A nanobody against a Photorhabdus Fels-1 Propage domain-containing protein

The target, a Fels-1 Propage domain-containing protein from Photorhabdus: MKTKLIIASLFLLSFPTLATTKAANIFFPVKGVICDKKGKYCADQQGVSVKLTEKHLGKKAAEHLKNEIGDGKDIDFSSFTLSNGVHCENKERKCYKDRYFPRTEVNKEFTQKMYE

The starting nanobody, numbered sequentially rather than by an antibody scheme: EVQLVESGGGLVQAGESLRLSCAASGSKLYFTYYGWYRQPPGKQREGVAAITEDEYTSYAESVKGRFAISKANAKNTVYLQMNSLRPEDTAVYYCKVDNSNLTYWGQGTQVTVSS

Co-folded model of the target and the binder:
């Protein structure tokens, strides 16, 4: 009687979809600190930080960032865009969906984790 | 390290045109975003125009139809064509560029539009 089935063949189809939520490139090691593995930097309310980058992403990322900075003369450390497109402005204490203007769409999750 | 040099500012009469240039020099000149911003006398700096590496553009409402942003990738230069200038366009104009992790500002160029 009935040797059907066959349930095993379906379980391969869902594999890639269920794994996509893991290991975000962007994380908050503590409240008020954001790190971006793809962008290779960390920032806090004082801006993009070599020290925080070394602490949370390691010496290689920190050396890369330090070389990018050079003397730092023309750099605005308080304004930064993450690899997912989210843009944060420390002076406004807000993160936005993107870096365009006028500013219309606040990213509530990032704003809360960075500034609230 | 990236360095930005704006040029093309000056004194003009209302209704005239100016073209601003922002040339990037240094290493790692791969930018994802180019913007022009301005700071009018006694006011906060405000966005004027932006262009992305894939040529998407955006403009402040006050300049739409009069200003045009463009870029020349081979020259690592972004431009702002400013037509039909008005006294309220008087400001220091700054270019801004972003790479994957850092934001760079130019030193600014003065634009003065007399009536």
């Amino acid at each position: 009687m009935k040797t059907k089935l066959i349930i095993a063949s379906l379980f391969l189809l869902s594999f890639p979809t269920l794994a996509t939520t893991k290991a975000a490139n962007i994380f908050f090691p503590v409240k008020g600190v954001i790190c971006d593995k793809k962008g290779k930097y960390c920032a806090d309310q004082q801006g993009v930080s070599v020290k925080l980058t070394e602490k949370h992403l390691g010496k290689k990322a920190a050396e890369h960032l330090k070389n990018e900075i050079g003397d730092g003369k023309d750099i605005d450390f308080s304004s930064f865009t993450l690899s997912n497109g989210v843009h944060c402005e420390n002076k406004e204490r807000k993160c936005y969906k993107d870096r365009y203007f006028p500013r219309t769409e606040v990213n509530k999750e990032f704003t809360q984790k960075m500034y609230e | 390290e990236v360095q930005l040099v704006e040029s093309g500012g000056g004194l003009v009469q209302a209704g005239e045109s100016l073209r601003l240039s922002c040339a990037a020099s240094g290493s790692k000149l791969y930018f994802t975003y180019y913007g022009w911003y301005r700071q009018p006398p006694g006011k906060q700096r405000e966005g004027v125009a932006a262009i992305t590496e894939d040529e998407y553009t955006s403009y402040a409402e006050s300049v739409k139809g009069r200003f045009a942003i463009s870029k020349a990738n081979a020259k690592n230069t972004v431009y702002l064509q400013m037509n039909s200038l008005r006294p309220e366009d008087t400001a220091v104009y700054y270019c801004k560029v972003d790479n994957s992790n850092l934001t760079y500002w130019g030193q600014g160029t003065q634009v003065t539009v007399s009536s």

All structures and binding changes described here were computed, and none was measured.

With D98H in CDR3, the binder was expected to bind less tightly than the starting design, which remained the reference. D98 had formed a salt bridge with target R99, which histidine could not reproduce. The variant could not be placed reliably, however, so the cause was uncertain.

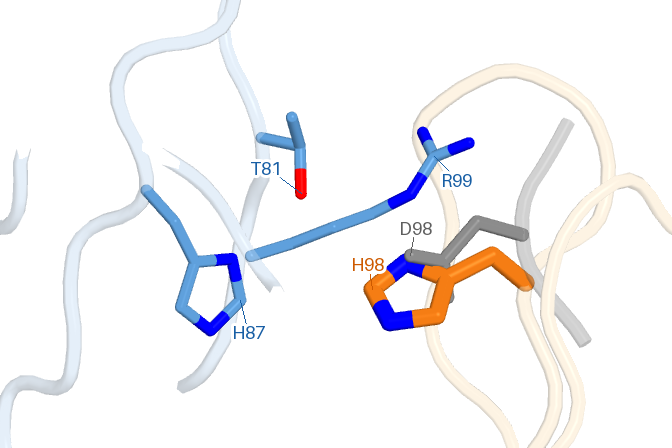
D98H beside target T81, H87 and R99, with the old side chain gray, the new one orange and target residues blue. Dashes in these pictures mark polar contacts in a single prediction; some don't hold up in repeat predictions, and the text doesn't count them.

The N99T and T103V design was predicted to perform better and became the reference. T99 kept the hydrogen bond to target E68 and added packing against it. V103 retained the backbone pairing with target D76 and exchanged a hydrogen bond to target S79 for van der Waals contact. Binder L29, T32 and L102 also gained contacts. A closer fit may have helped, though neither edit could be credited alone.

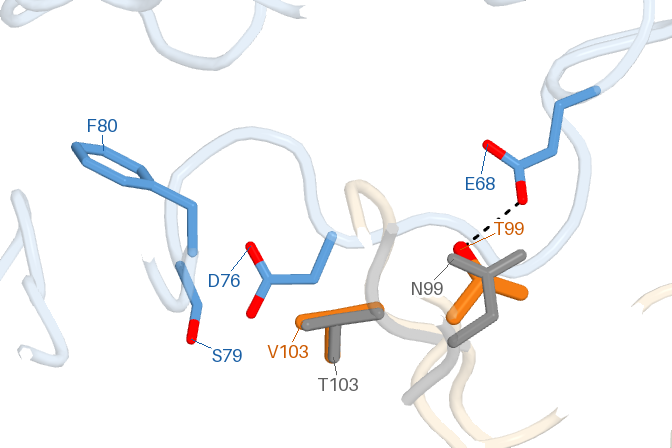
T103V and N99T with target E68, D76, S79 and F80.

Y56P, T99G and N101D, placed in the reference, shifted predicted binding very unfavorably. Proline lost the tyrosine's contact with target Y100, and glycine gave up the hold on target E68. D101 stayed against target Y41 but lost the hydrogen bond to target G39 and brought a negative charge near E68. Repulsion and lost packing were both plausible causes.

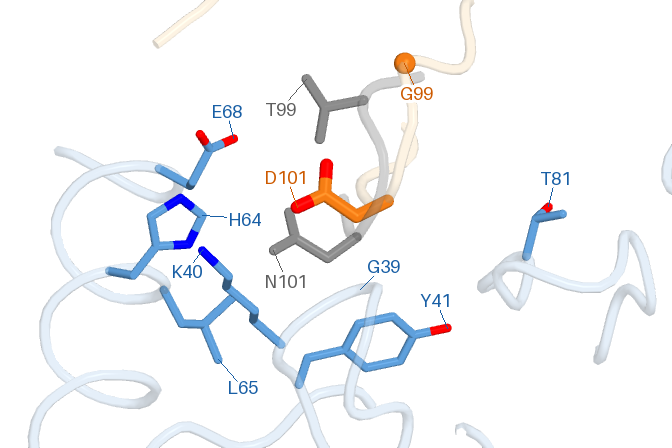
N101D and T99G with target G39, Y41, L65 and E68.

Next to the reference, the Y33E, A50Y and T99K variant was computed to bind far worse. Y33 had rested against target R99 and Y100, A50 against target F101, and T99 against target E68. No dependable structure emerged to separate the effects of new charge and added bulk.

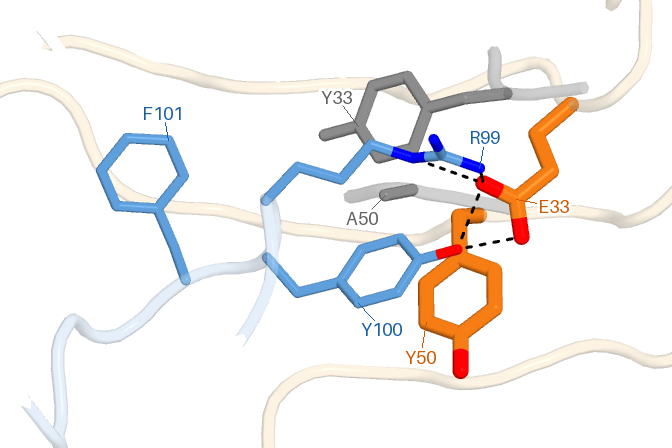
Y33E and A50Y with target R99, Y100 and F101.

Y33E alone was a probable severe impairment, enough to sink a design without the other two edits. An acid near target R99 might look attractive, but no convincing complex formed. Glutamate was presumably a poor substitute for the ring that had lain against target R99 and Y100.

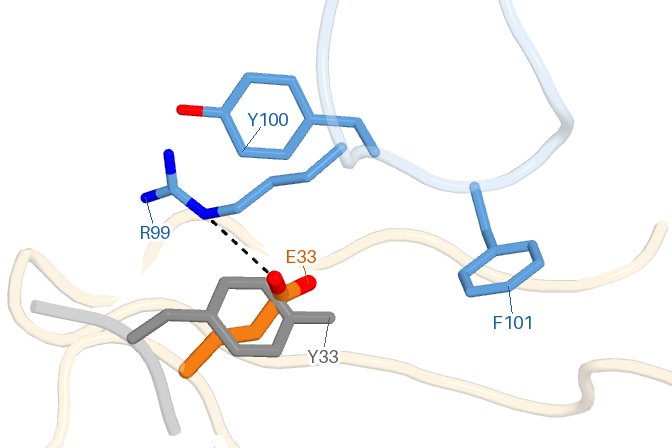
Y33E beside target R99, Y100 and F101.

With D98H, now added to N99T and T103V, the binder was expected to bind much more tightly, and this design became the reference. H98 lay against target R99 in place of the salt bridge. New hydrogen bonds involving backbone atoms joined binder L4 to target D74, binder Y33 to target F101 and binder T99 to target R99, while binder L29, Y37 and Y56 lost contacts. Since the same edit had hurt the starting design, the earlier CDR3 edits probably let the interface resettle around histidine.

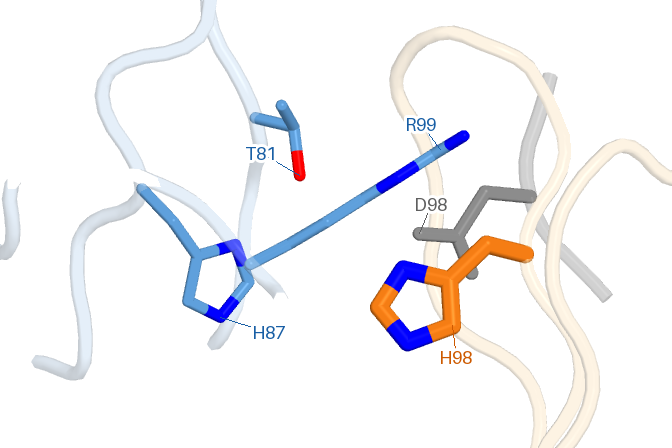
D98H beside target T81, H87 and R99.

The Y59R and T99N design was predicted to perform far worse than this new reference. Y59 had only grazed target F101, while T99 had bonded through its backbone to target R99. The variant had no trustworthy placement. Restoring N99 may have removed something H98 depended on, but R59 could also have been responsible.

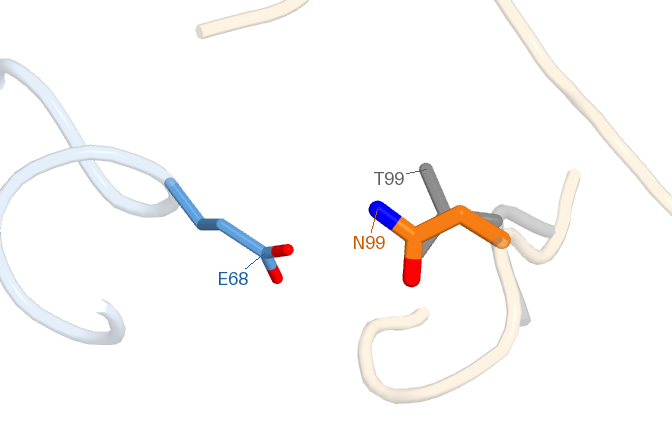
T99N beside target E68.

N101E shifted modelled binding sharply for the worse. N101 had leaned on target Y41 and hydrogen bonded to the backbone of target G39 and T81. The new contacts were unresolved, but as with N101D, an acid may have been repelled by target E68.

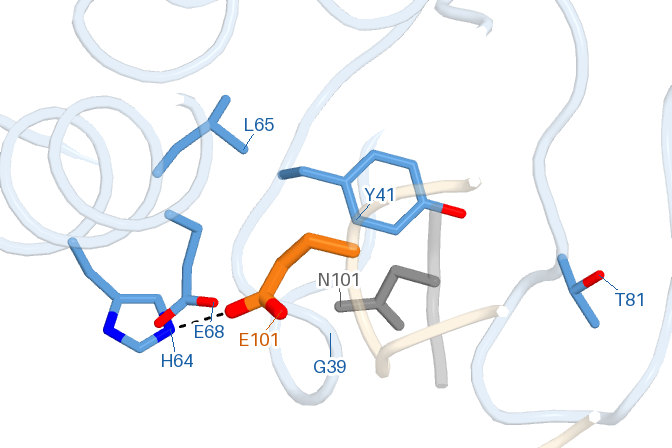
N101E with target G39, Y41, E68 and T81.

Compared with the reference, the A50D, L102I and Y104F variant was computed to bind much more weakly. A50 had touched target F101, L102 target V48 and E68, and Y104 target D74 and I75. Putting a charge against an aromatic ring could have been costly, but without a reliable complex the two conservative edits could not be cleared.

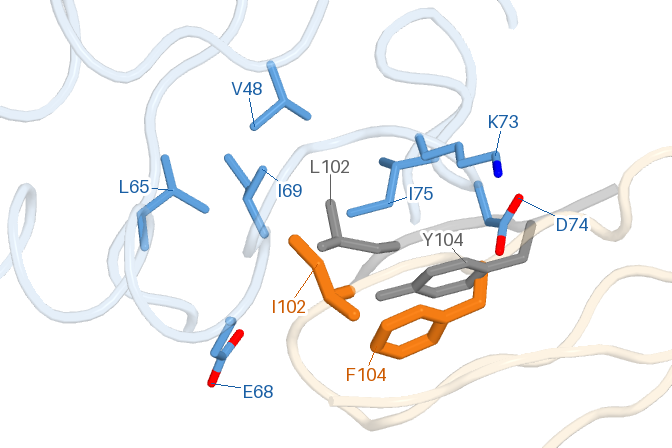
L102I and Y104F with target V48, E68, D74 and I75.

S58H with K96Y was a probable large impairment. S58 had contacted target F101 and hydrogen bonded to its backbone, whereas H58 lay against target Y100. Binder position 96 made only glancing contact before and after. The backbone bonds from binder L4 to target D74 and binder N101 to target T81 also disappeared, suggesting a wider shift that new contacts with target E68 and I75 did not repay.

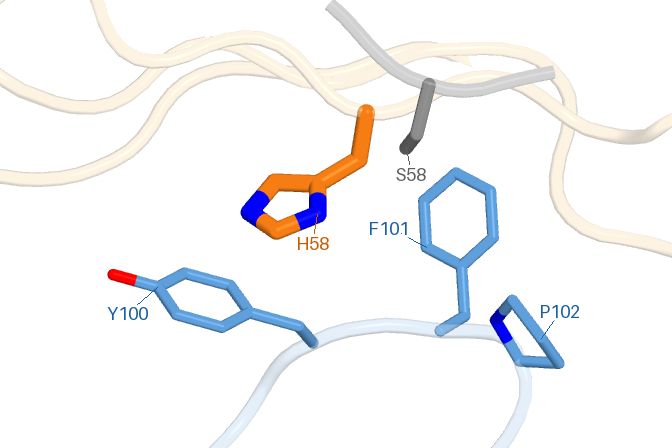
S58H beside target Y100, F101 and P102.

With T32Y in CDR1, the binder was expected to bind about as tightly, and the reference was kept. Tyrosine lost the hydrogen bond to target R99 and merely brushed it. Binder S100 gained a backbone bond to that arginine, perhaps compensating.

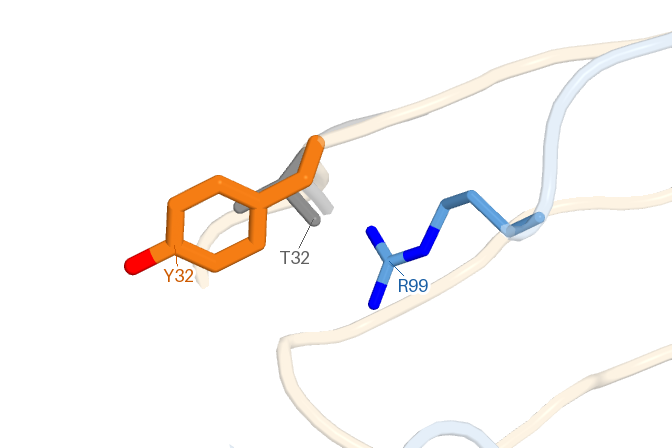
T32Y beside target R99.

The S100L and Y104E design performed far worse in the prediction and gave no credible binding arrangement. S100 had scarcely reached the target, while Y104 had covered target D74 and I75. Replacing that ring with an acid beside an aspartate seemed the likelier problem, although it was not tested alone.

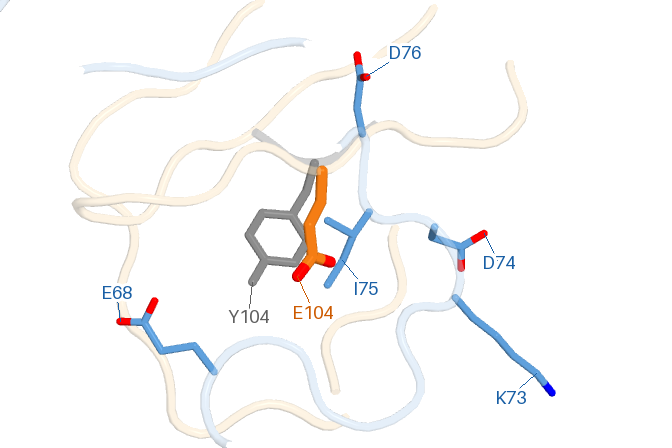
Y104E with target E68, K73, D74, I75 and D76.

L29F, Y59N and V103S together moved predicted binding steeply downward. L29 and Y59 had been marginal contacts, but V103 had nestled against target D76 and S79 while pairing with the D76 backbone. Serine offers less surface and favors extended backbone less than valine, a possible explanation that the uncertain structure could not confirm.

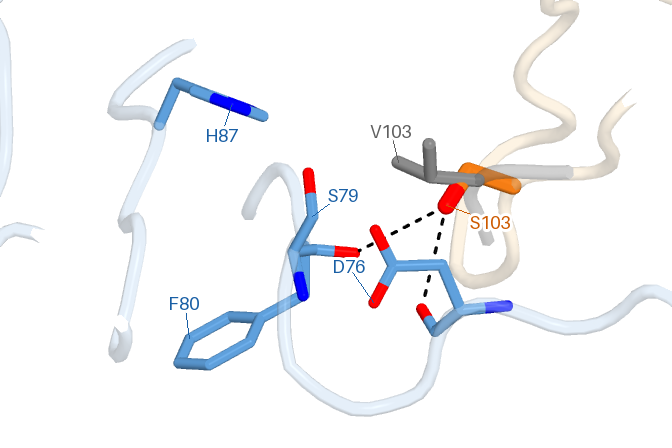
V103S with target D76, S79, F80 and H87.

Next to the reference, the Y33E, S58R and Y104D variant was computed to bind far worse, with no settled placement. It replaced Y33 and S58, both hydrogen bonded to the backbone of target F101, and again put an acid where Y104 had met target D74. Any of these could have contributed.

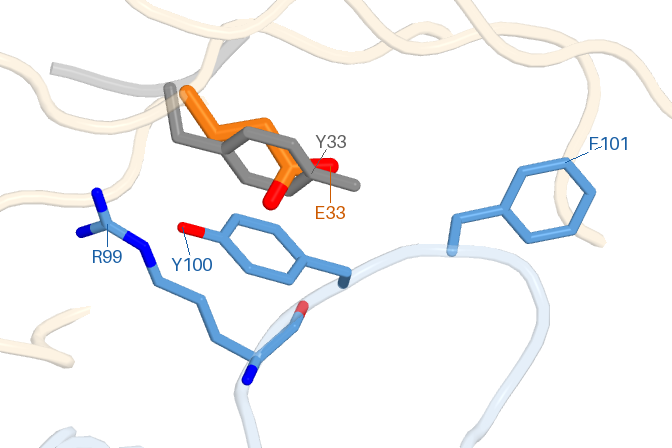
Y33E, with the variant laid onto the earlier design's pose, beside target R99, Y100 and F101.

Y33Q alone was a probable major impairment. It removed the tyrosine that had lain along target R99 and Y100 and bonded to the backbone of target F101. No reliable complex resulted, suggesting that glutamine could not replace the ring in this setting.

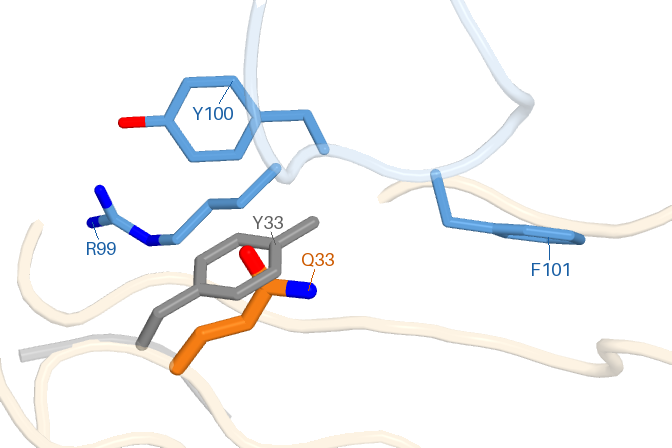
Y33Q beside target R99, Y100 and F101.

With Y33Q, S58N and N101H, the binder was expected to bind more tightly, and this design became the reference. Q33 now hydrogen bonded to the backbone of target R99 and F101 while touching target Y100. N58 kept the bond to target F101 and extended to target P102. H101 preserved the contacts with target Y41 and T81 and traded the hydrogen bond to target G39 for one to target E68. S58N, N101H or both evidently accommodated or offset Y33Q.

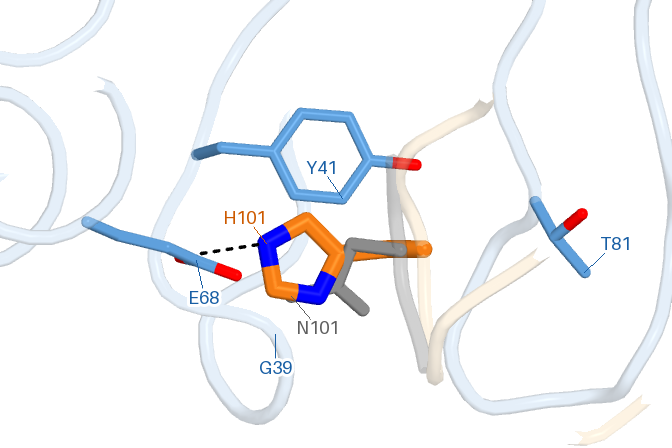
N101H with target G39, Y41, E68 and T81.

That last design was the best overall, carrying Y33Q, S58N, D98H, N99T, N101H and T103V. Its interface was modelled with confidence, and it was predicted to bind far better than the start.

Its sequence: EVQLVESGGGLVQAGESLRLSCAASGSKLYFTQYGWYRQPPGKQREGVAAITEDEYTNYAESVKGRFAISKANAKNTVYLQMNSLRPEDTAVYYCKVHTSHLVYWGQGTQVTVSS

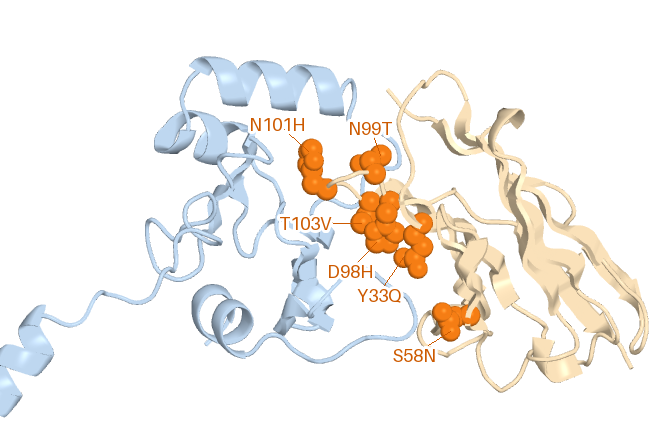
The final complex, with the target pale blue, the binder pale orange and side chains that differ from the start as orange spheres.

The predictions favored a binder whose CDR3 and adjoining framework paired backbone to backbone with the target, through H101 to target T81, V103 to target D76 and W105 to target D74. Along this stretch they preferred a hydrogen bond donor at 101 that could lie against target Y41, along with leucine at 102, valine at 103 and tyrosine at 104, though these were not weighed individually.

Against the target loop from R99 to P102, they favored histidine at binder 98 in the company of T99 and V103, and neutral side chains at binder 33 and 58 that could bond to the target backbone, with alanine retained at 50. Acids at binder 33, 101 and 104 were best avoided, and designs with bulk or charge at 50, or histidine or arginine at 58, also fared poorly. These preferences depended on context, since D98H and Y33Q each lowered predicted binding in one setting and belonged to an improvement in another.